# Tuning a minibinder against a Big-1 domain protein

The target is a Big-1 domain-containing protein from Leifsonia sp. Root227, possibly just one domain of it.

Target sequence: MQLLDRFDNPVSGITVHISADPAVRLVGSQTTGDDGVLRAGFTSVQAGAHRIHVTWKGIELWEDVARFRPGVPDGSRSTLTISPDVLRYEEQGFYLVQAKVTDANGNPVAGAHVHFTPSPRFLLTTGQAITDADGSATTTAVAALSHTHDVSAVVDESTIGSVTIEVVDPHDM

Starting minibinder, 63 residues: MKKLIYKERKEIYIDDDDDLSDYDIRIEIPFFKEDDELYALNIVRVRRGGDIQEFIYKYKLKE

The site is built mostly from strands. The binder's second strand pairs with the target's backbone at Gly36, Leu38, Ala40 and Phe42. Around this seam, the target offers hydrophobic side chains, including Leu3, Leu4, Phe7, Trp56, Leu61 and Trp62.

The structures and binding effects described here may be plausible, but they are computed, not measured. Each binder mutant is compared with the baseline, the best design so far, and its mutations carry forward only if it becomes the new baseline.

## Ile for Tyr6, Leu for Ile27

The first mutant has isoleucine in place of Tyr6, which has no lasting target contact, and leucine in place of Ile27, which touches target Ala40, Phe42 and Trp62. It scores about level with the starting design, which stays. Its placement is too uncertain to interpret.

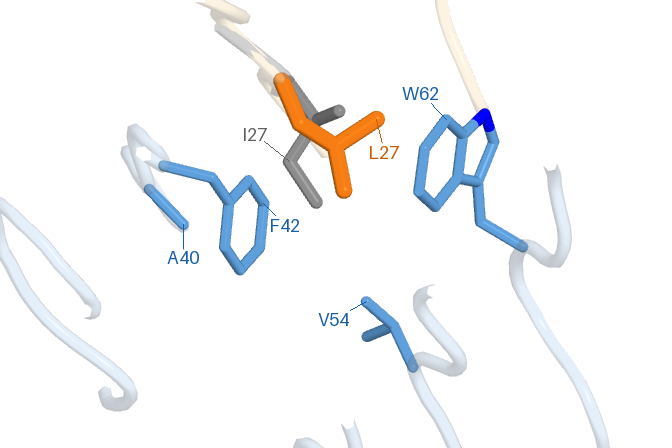
Leucine in place of Ile27 near target Ala40, Phe42 and Trp62, with the old side chain gray, the new one orange and target residues blue. Only one of the repeated predictions is pictured each time, with dashes for its possible hydrogen bonds; the description keeps to bonds found in a majority of the models.

## Ile for Asn42

Isoleucine goes in place of Asn42, a third-strand residue that touches target Trp62 and hydrogen-bonds to the backbone of target Leu61. This mutant is predicted to bind far better and becomes the baseline. Ile42 rests against both target residues, suggesting that covering this greasy patch is worth more than the hydrogen bond.

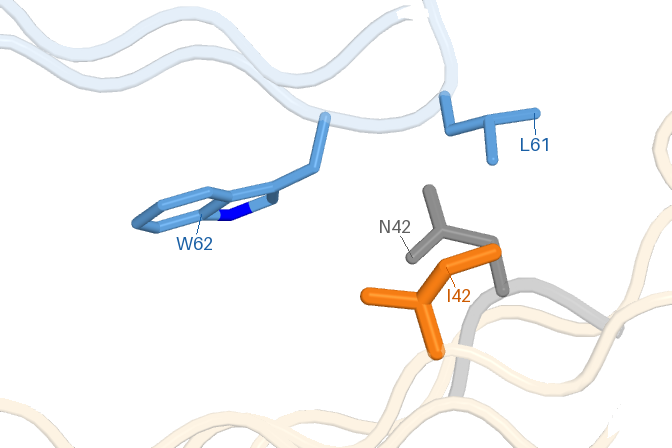
Isoleucine in place of Asn42, beside target Leu61 and Trp62.

## Met for Phe32

Methionine in place of Phe32 removes a ring that leans on target Phe7. Predicted binding is essentially unchanged, and the baseline stays. Methionine reaches the same partner, so a flexible nonpolar chain apparently suffices.

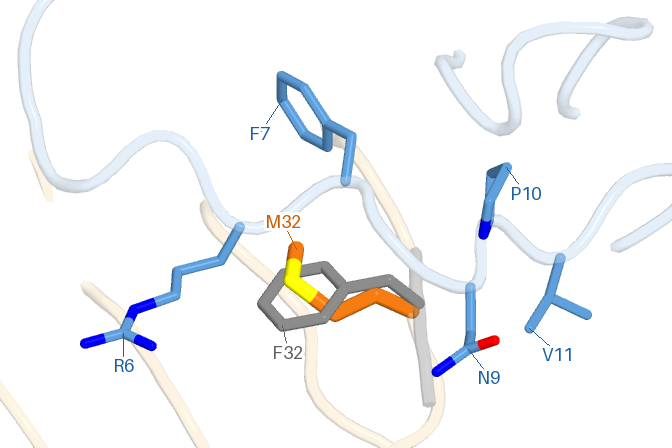
Methionine in place of Phe32, near target Phe7.

## Phe for Lys2, Ala for Arg26, Tyr for Phe32, Leu for Ile42

This mutant puts phenylalanine in place of Lys2, which contacts target Ile59 and Glu60, and alanine in place of Arg26, near target Arg39. Tyrosine replaces Phe32 on target Phe7, and leucine replaces Ile42 on target Leu61 and Trp62. The set underperforms in silico. Leu42 misses target Leu61, and Phe2 lacks the hydrogen bond to target Glu60. Either loss could contribute.

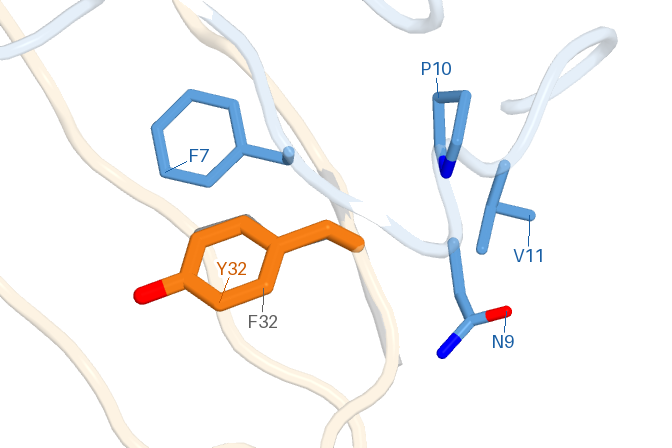
Tyrosine in place of Phe32, near target Phe7 and Pro10.

## Leu for Glu28

Leucine goes in place of Glu28, the salt-bridge partner of target Arg39. The modelled interaction gets weaker. Leu28 touches target Val37 and Arg39, but nonpolar contact probably cannot repay the lost charge pairing.

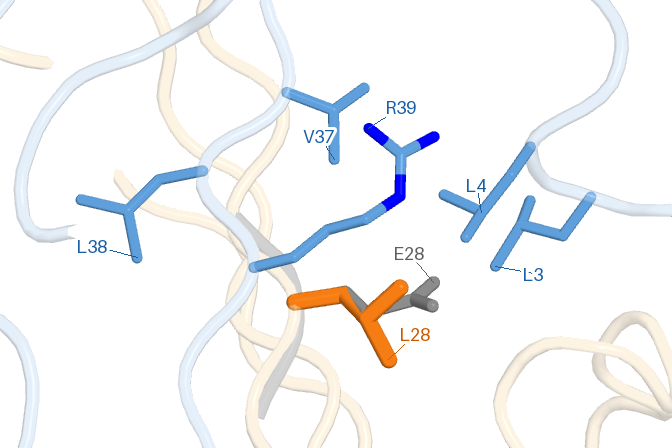
Leucine in place of Glu28, beside target Val37 and Arg39.

## Asn for Lys33

Asparagine stands in place of Lys33, which lies against target Val11 and bonds through its backbone to target Asn9. The mutation is predicted to impair binding. Those bonds survive but the Val11 contact disappears, so lysine's long carbon chain may be what matters.

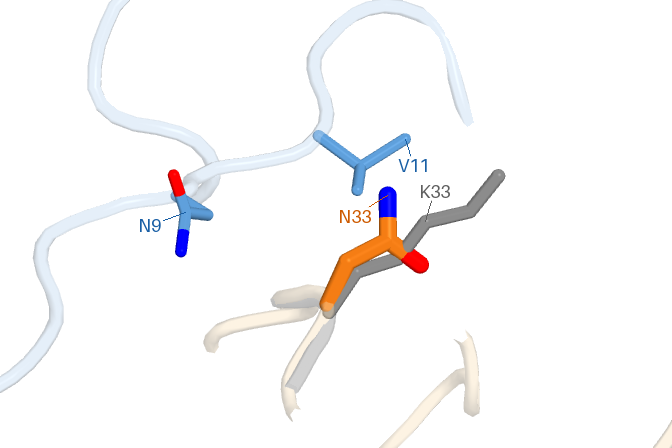
Asparagine in place of Lys33, with target Asn9 and Val11.

## Glu for Arg26, Tyr for Phe32, Trp for Tyr59, Val for Leu61

Here glutamate sits in place of Arg26, near target Arg39, and tyrosine in place of Phe32, on target Phe7. Tryptophan replaces Tyr59, which grazes target Leu61, and valine replaces the binder's own Leu61, which meets target Trp56 and Leu61. The mutant scores below the baseline. Trp59 gains packing and a hydrogen bond with target Leu61, while Val61 loses touch with it. No single cause can be separated out.

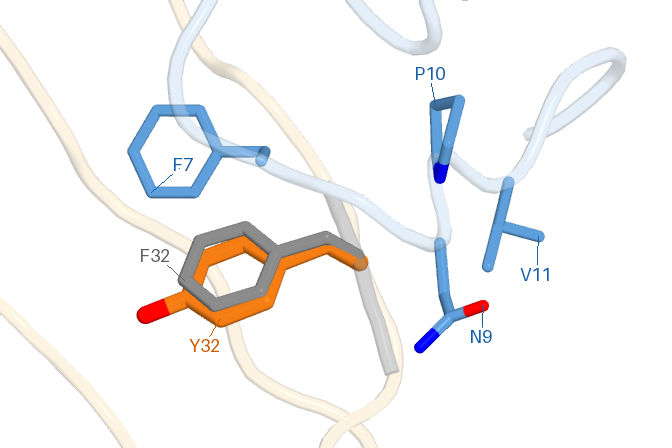
Tyrosine in place of Phe32, with target Phe7 and Val11.

## Ala for Phe32, Gln for Ile43

Alanine in place of Phe32 and glutamine in place of Ile43 alter the residues touching target Phe7 and Leu3, respectively. The pair is predicted to bind far worse. No reliable complex emerges, though giving up two hydrophobic side chains is a plausible cause.

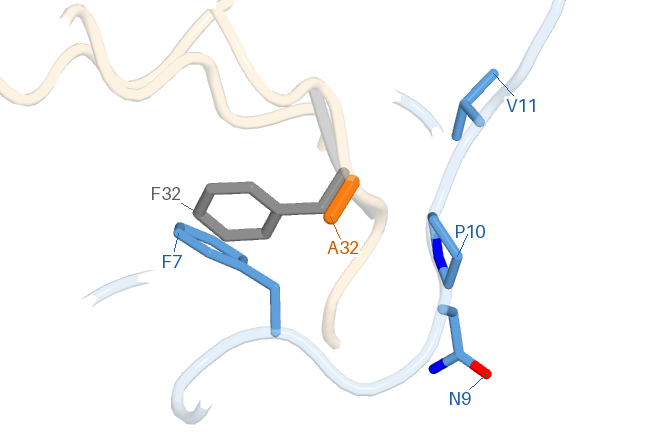
Alanine in place of Phe32, near target Phe7.

## Phe for Asp24

Phenylalanine goes in place of Asp24, which hydrogen-bonds to target Phe42 and Thr43 and touches target Phe68. The modelled interaction holds steady, and Asp24 stays. The ring keeps only the Phe68 contact, where aromatic packing may offset the missing bonds.

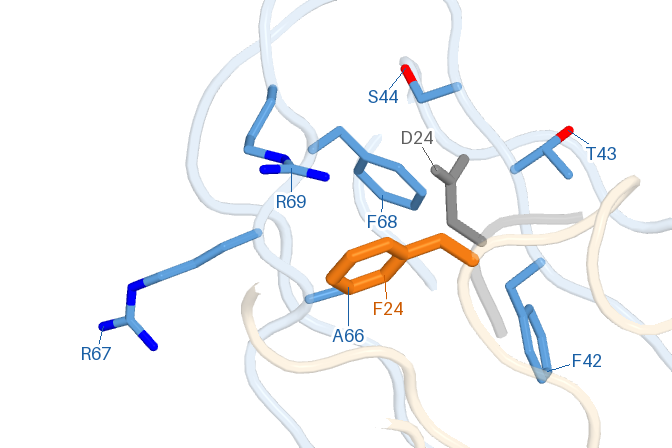
Phenylalanine in place of Asp24, among target Phe42, Thr43 and Phe68.

## Ala for Ile25, Pro for Val44

This mutant has alanine in place of Ile25, which contacts target Phe42 and Trp62, and proline in place of Val44, also on Trp62. It outperforms the baseline in silico, and both mutations carry forward. Ala25 still pairs with target Phe42, Pro44 meets target Trp62, and binder Asp24 trades target Thr43 for Arg69. A smaller side chain may let the strand settle differently, but neither mutation is tested alone.

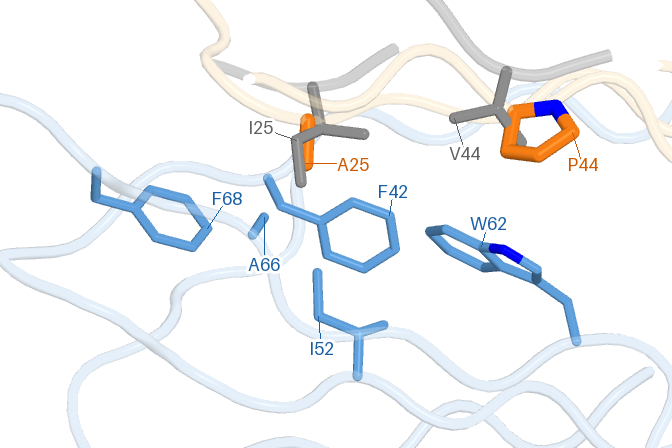
Alanine in place of Ile25 and proline in place of Val44, near target Phe42 and Trp62.

## Lys for Pro30, Gln for Tyr57

Lysine goes in place of Pro30, which touches target Leu4, Phe7 and Val37, and glutamine in place of Tyr57, which has no regular partner. The mutant scores about the same and is not kept. Lys30 adds hydrogen bonds to the backbone of target Leu4 and Phe7, perhaps balanced by contacts lost elsewhere.

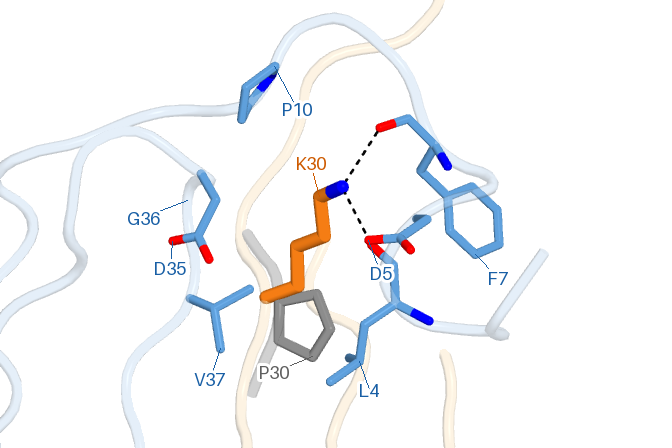
Lysine in place of Pro30, with target Leu4, Phe7 and Val37.

## Glu for Ala25, Asn for Arg47

Glutamate in place of Ala25, on target Phe42, accompanies asparagine in place of Arg47, which pairs with the backbone of target Arg67 and touches target Arg69. The modelled interaction gets much weaker. Glu25 brings a charge against hydrophobic residues and close to target Asp64, while Asn47 loses steady contact. Both changes look costly.

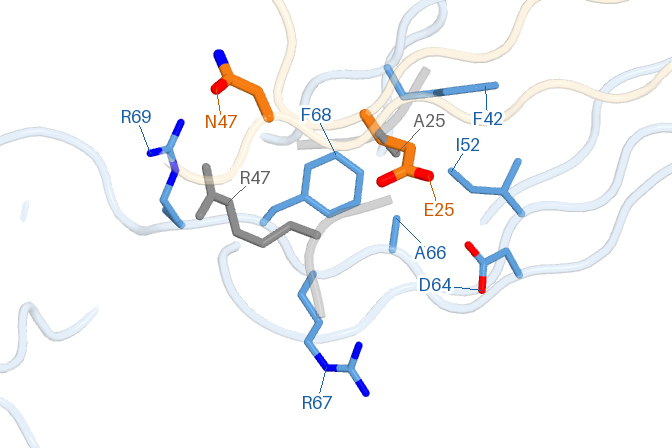
Glutamate in place of Ala25 and asparagine in place of Arg47, near target Phe42, Asp64 and Arg67.

## Met for Tyr59

Methionine stands in place of Tyr59, which only brushes target Leu61. Predicted binding hardly moves, and the baseline stays. Met59 makes fuller contact there, but binder Lys2 lets go of target Ile59 and Glu60, possibly cancelling any gain.

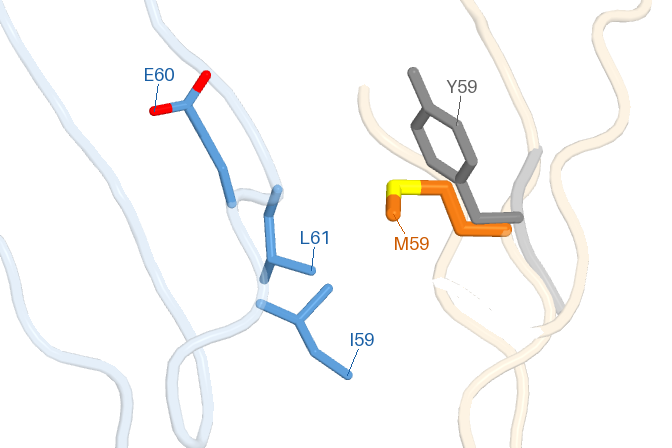
Methionine in place of Tyr59, beside target Ile59, Glu60 and Leu61.

## Tyr for Arg26

Tyrosine goes in place of Arg26, which skims target Ala40, Gly41 and Phe42. This mutant underperforms in silico. The ring settles onto target Ala40 and Gly41, yet binder Lys2 and Arg48 lose hydrogen bonds to the target. The local contacts alone do not explain the result.

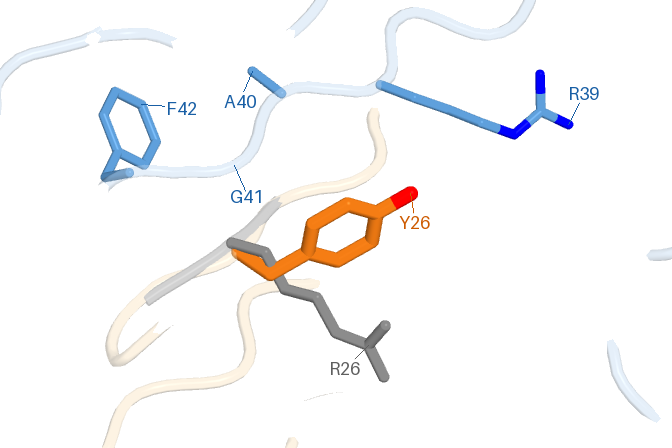
Tyrosine in place of Arg26, near target Ala40 and Gly41.

## Gly for Ala25, Thr for Ile42

Glycine in place of Ala25, on target Phe42, comes with threonine in place of Ile42, on target Leu61 and Trp62. The mutant scores far below the baseline and cannot be placed with confidence. Glycine may loosen the pairing strand, and threonine may be too polar for the hydrophobic patch.

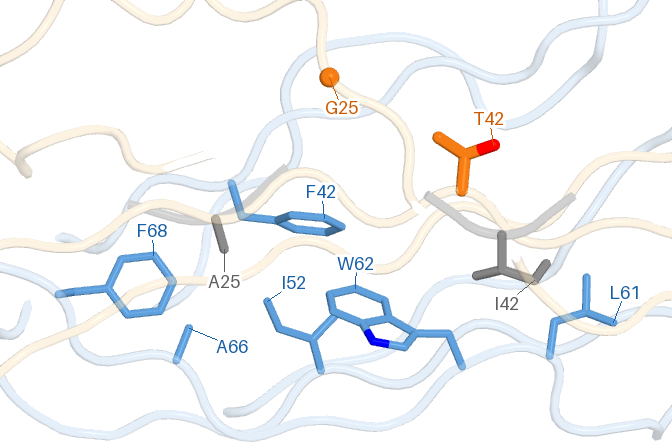
Glycine in place of Ala25 and threonine in place of Ile42, overlaid on the baseline's pose near target Phe42, Leu61 and Trp62.

## Tyr for Asp24, Val for Ile29, Ser for Phe31, Gln for Glu63

Tyrosine in place of Asp24 and glutamine in place of Glu63 change the salt-bridge partners of target Arg69 and Lys57. Valine replaces Ile29 on target Leu38, and serine replaces Phe31, nestled among target Ile14, Val16, Thr32 and Leu61. Together they are predicted to impair binding severely, leaving no trustworthy pose. Losing the Phe31 ring is one suspect, and losing the charge pairs is another.

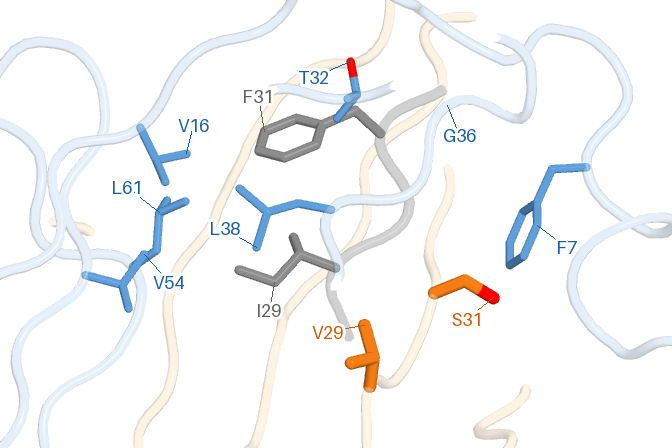
Serine in place of Phe31 and valine in place of Ile29, overlaid on the baseline's pose near target Val16, Thr32 and Leu38.

## Asn for Asp22 and Ile27

Asparagine goes in place of both Asp22, which grazes target Thr43, and Ile27, which lies against target Phe42 and Trp62. The mutant is predicted to bind far worse. Its position is uncertain, but a polar amide probably suits those aromatic rings poorly.

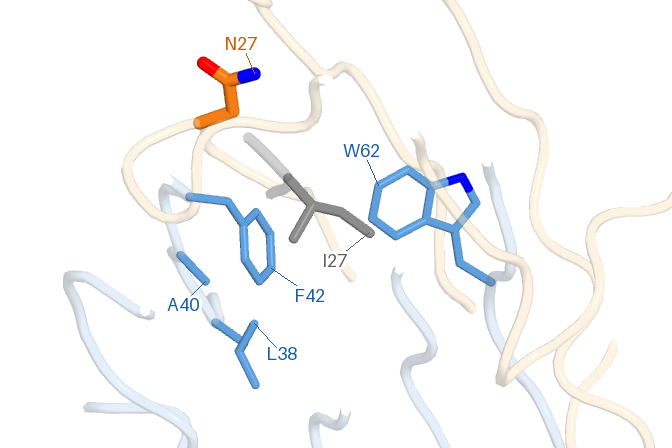
Asparagine in place of Ile27, overlaid on the baseline's pose near target Phe42 and Trp62.

## Phe for Arg26, Met for Ile27

This mutant has phenylalanine in place of Arg26, lightly touching target Ala40 through Phe42, and methionine in place of Ile27, on target Phe42 and Trp62. The modelled interaction weakens. Phe26 covers target Arg39 through Gly41, and Met27 additionally reaches target Val54. Binder Lys2 and Arg48 again lose hydrogen bonds, which may outweigh the extra packing.

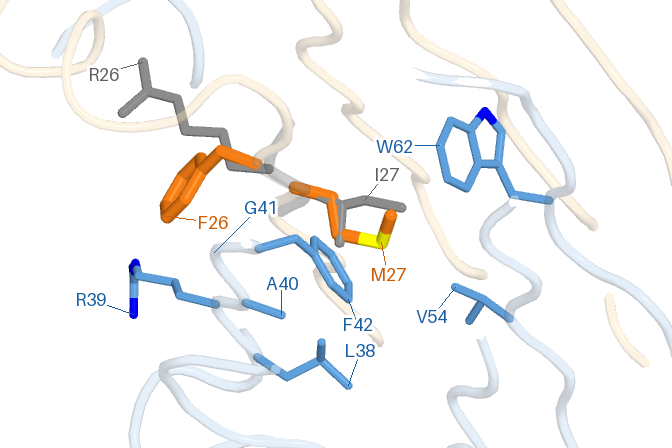
Phenylalanine in place of Arg26 and methionine in place of Ile27, near target Arg39, Phe42, Val54 and Trp62.

## Glu for Arg9, Tyr for Arg26, Lys for Pro30 and Glu37

Tyrosine returns in place of Arg26, beside target Ala40 and Gly41, and lysine in place of Pro30, on target Leu4, Phe7 and Val37. Glutamate replaces Arg9 and lysine replaces Glu37, both without stable target contacts. The mutant scores above the baseline and replaces it.

Tyr26 lies on target Ala40 and Gly41, Lys30 bonds to the backbone of target Leu4 and Phe7, and Glu9 and Lys37 find no steady partner. Earlier, Tyr26 underperformed alone and Lys30 made no difference alongside Gln57. The gain may therefore reflect cooperation or indirect charge effects, and the contacts cannot say which.

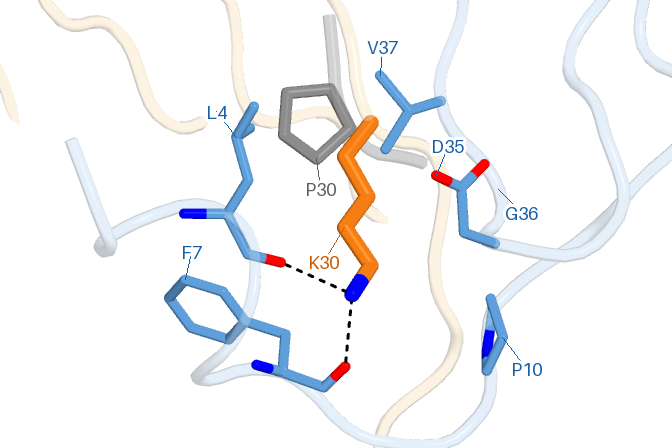
Lysine in place of Pro30, beside target Leu4, Phe7 and Val37.

## What this target wants

That last mutant is the best overall and is predicted to bind far better than the start. It carries Glu9, Ala25, Tyr26, Lys30, Lys37, Ile42 and Pro44.

Final sequence: MKKLIYKEEKEIYIDDDDDLSDYDAYIEIKFFKEDDKLYALIIPRVRRGGDIQEFIYKYKLKE

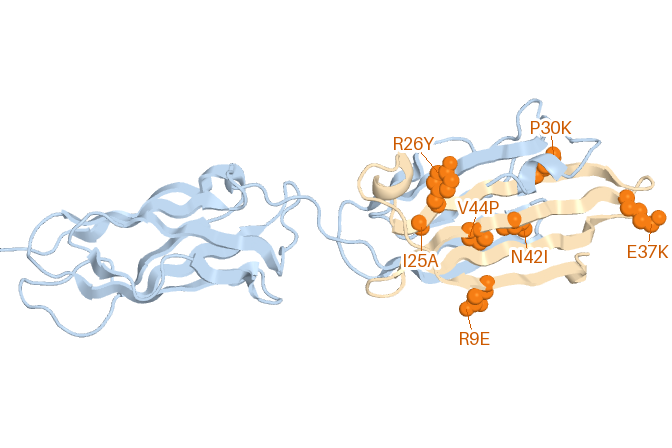
The final complex, with the target pale blue, the binder pale orange and side chains that differ from the start as orange spheres.

The predictions favor a binder strand that pairs with the target's backbone through positions 25, 27, 29, 31 and 33. Its side chains are mostly hydrophobic: alanine suffices at 25, isoleucines occupy 27 and 29, and Phe31 sits among target Ile14, Val16 and Trp56. Either phenylalanine or methionine at 32 covers target Phe7. The clearest single gain is on the neighboring binder strand, where Ile42 meets target Leu61, with nonpolar Ile43 and Pro44 alongside.

Among the binder's charged residues, the predictions favor Glu28 opposite target Arg39 and the long Lys33 over target Val11. They disfavor combinations that put polar residues at 25, 27, 31, 42 or 43, or glycine at 25, although individual blame remains uncertain. Extra contact is no guarantee either: an aromatic ring at 26 adds packing each time, yet accompanies better predicted binding in only one combination.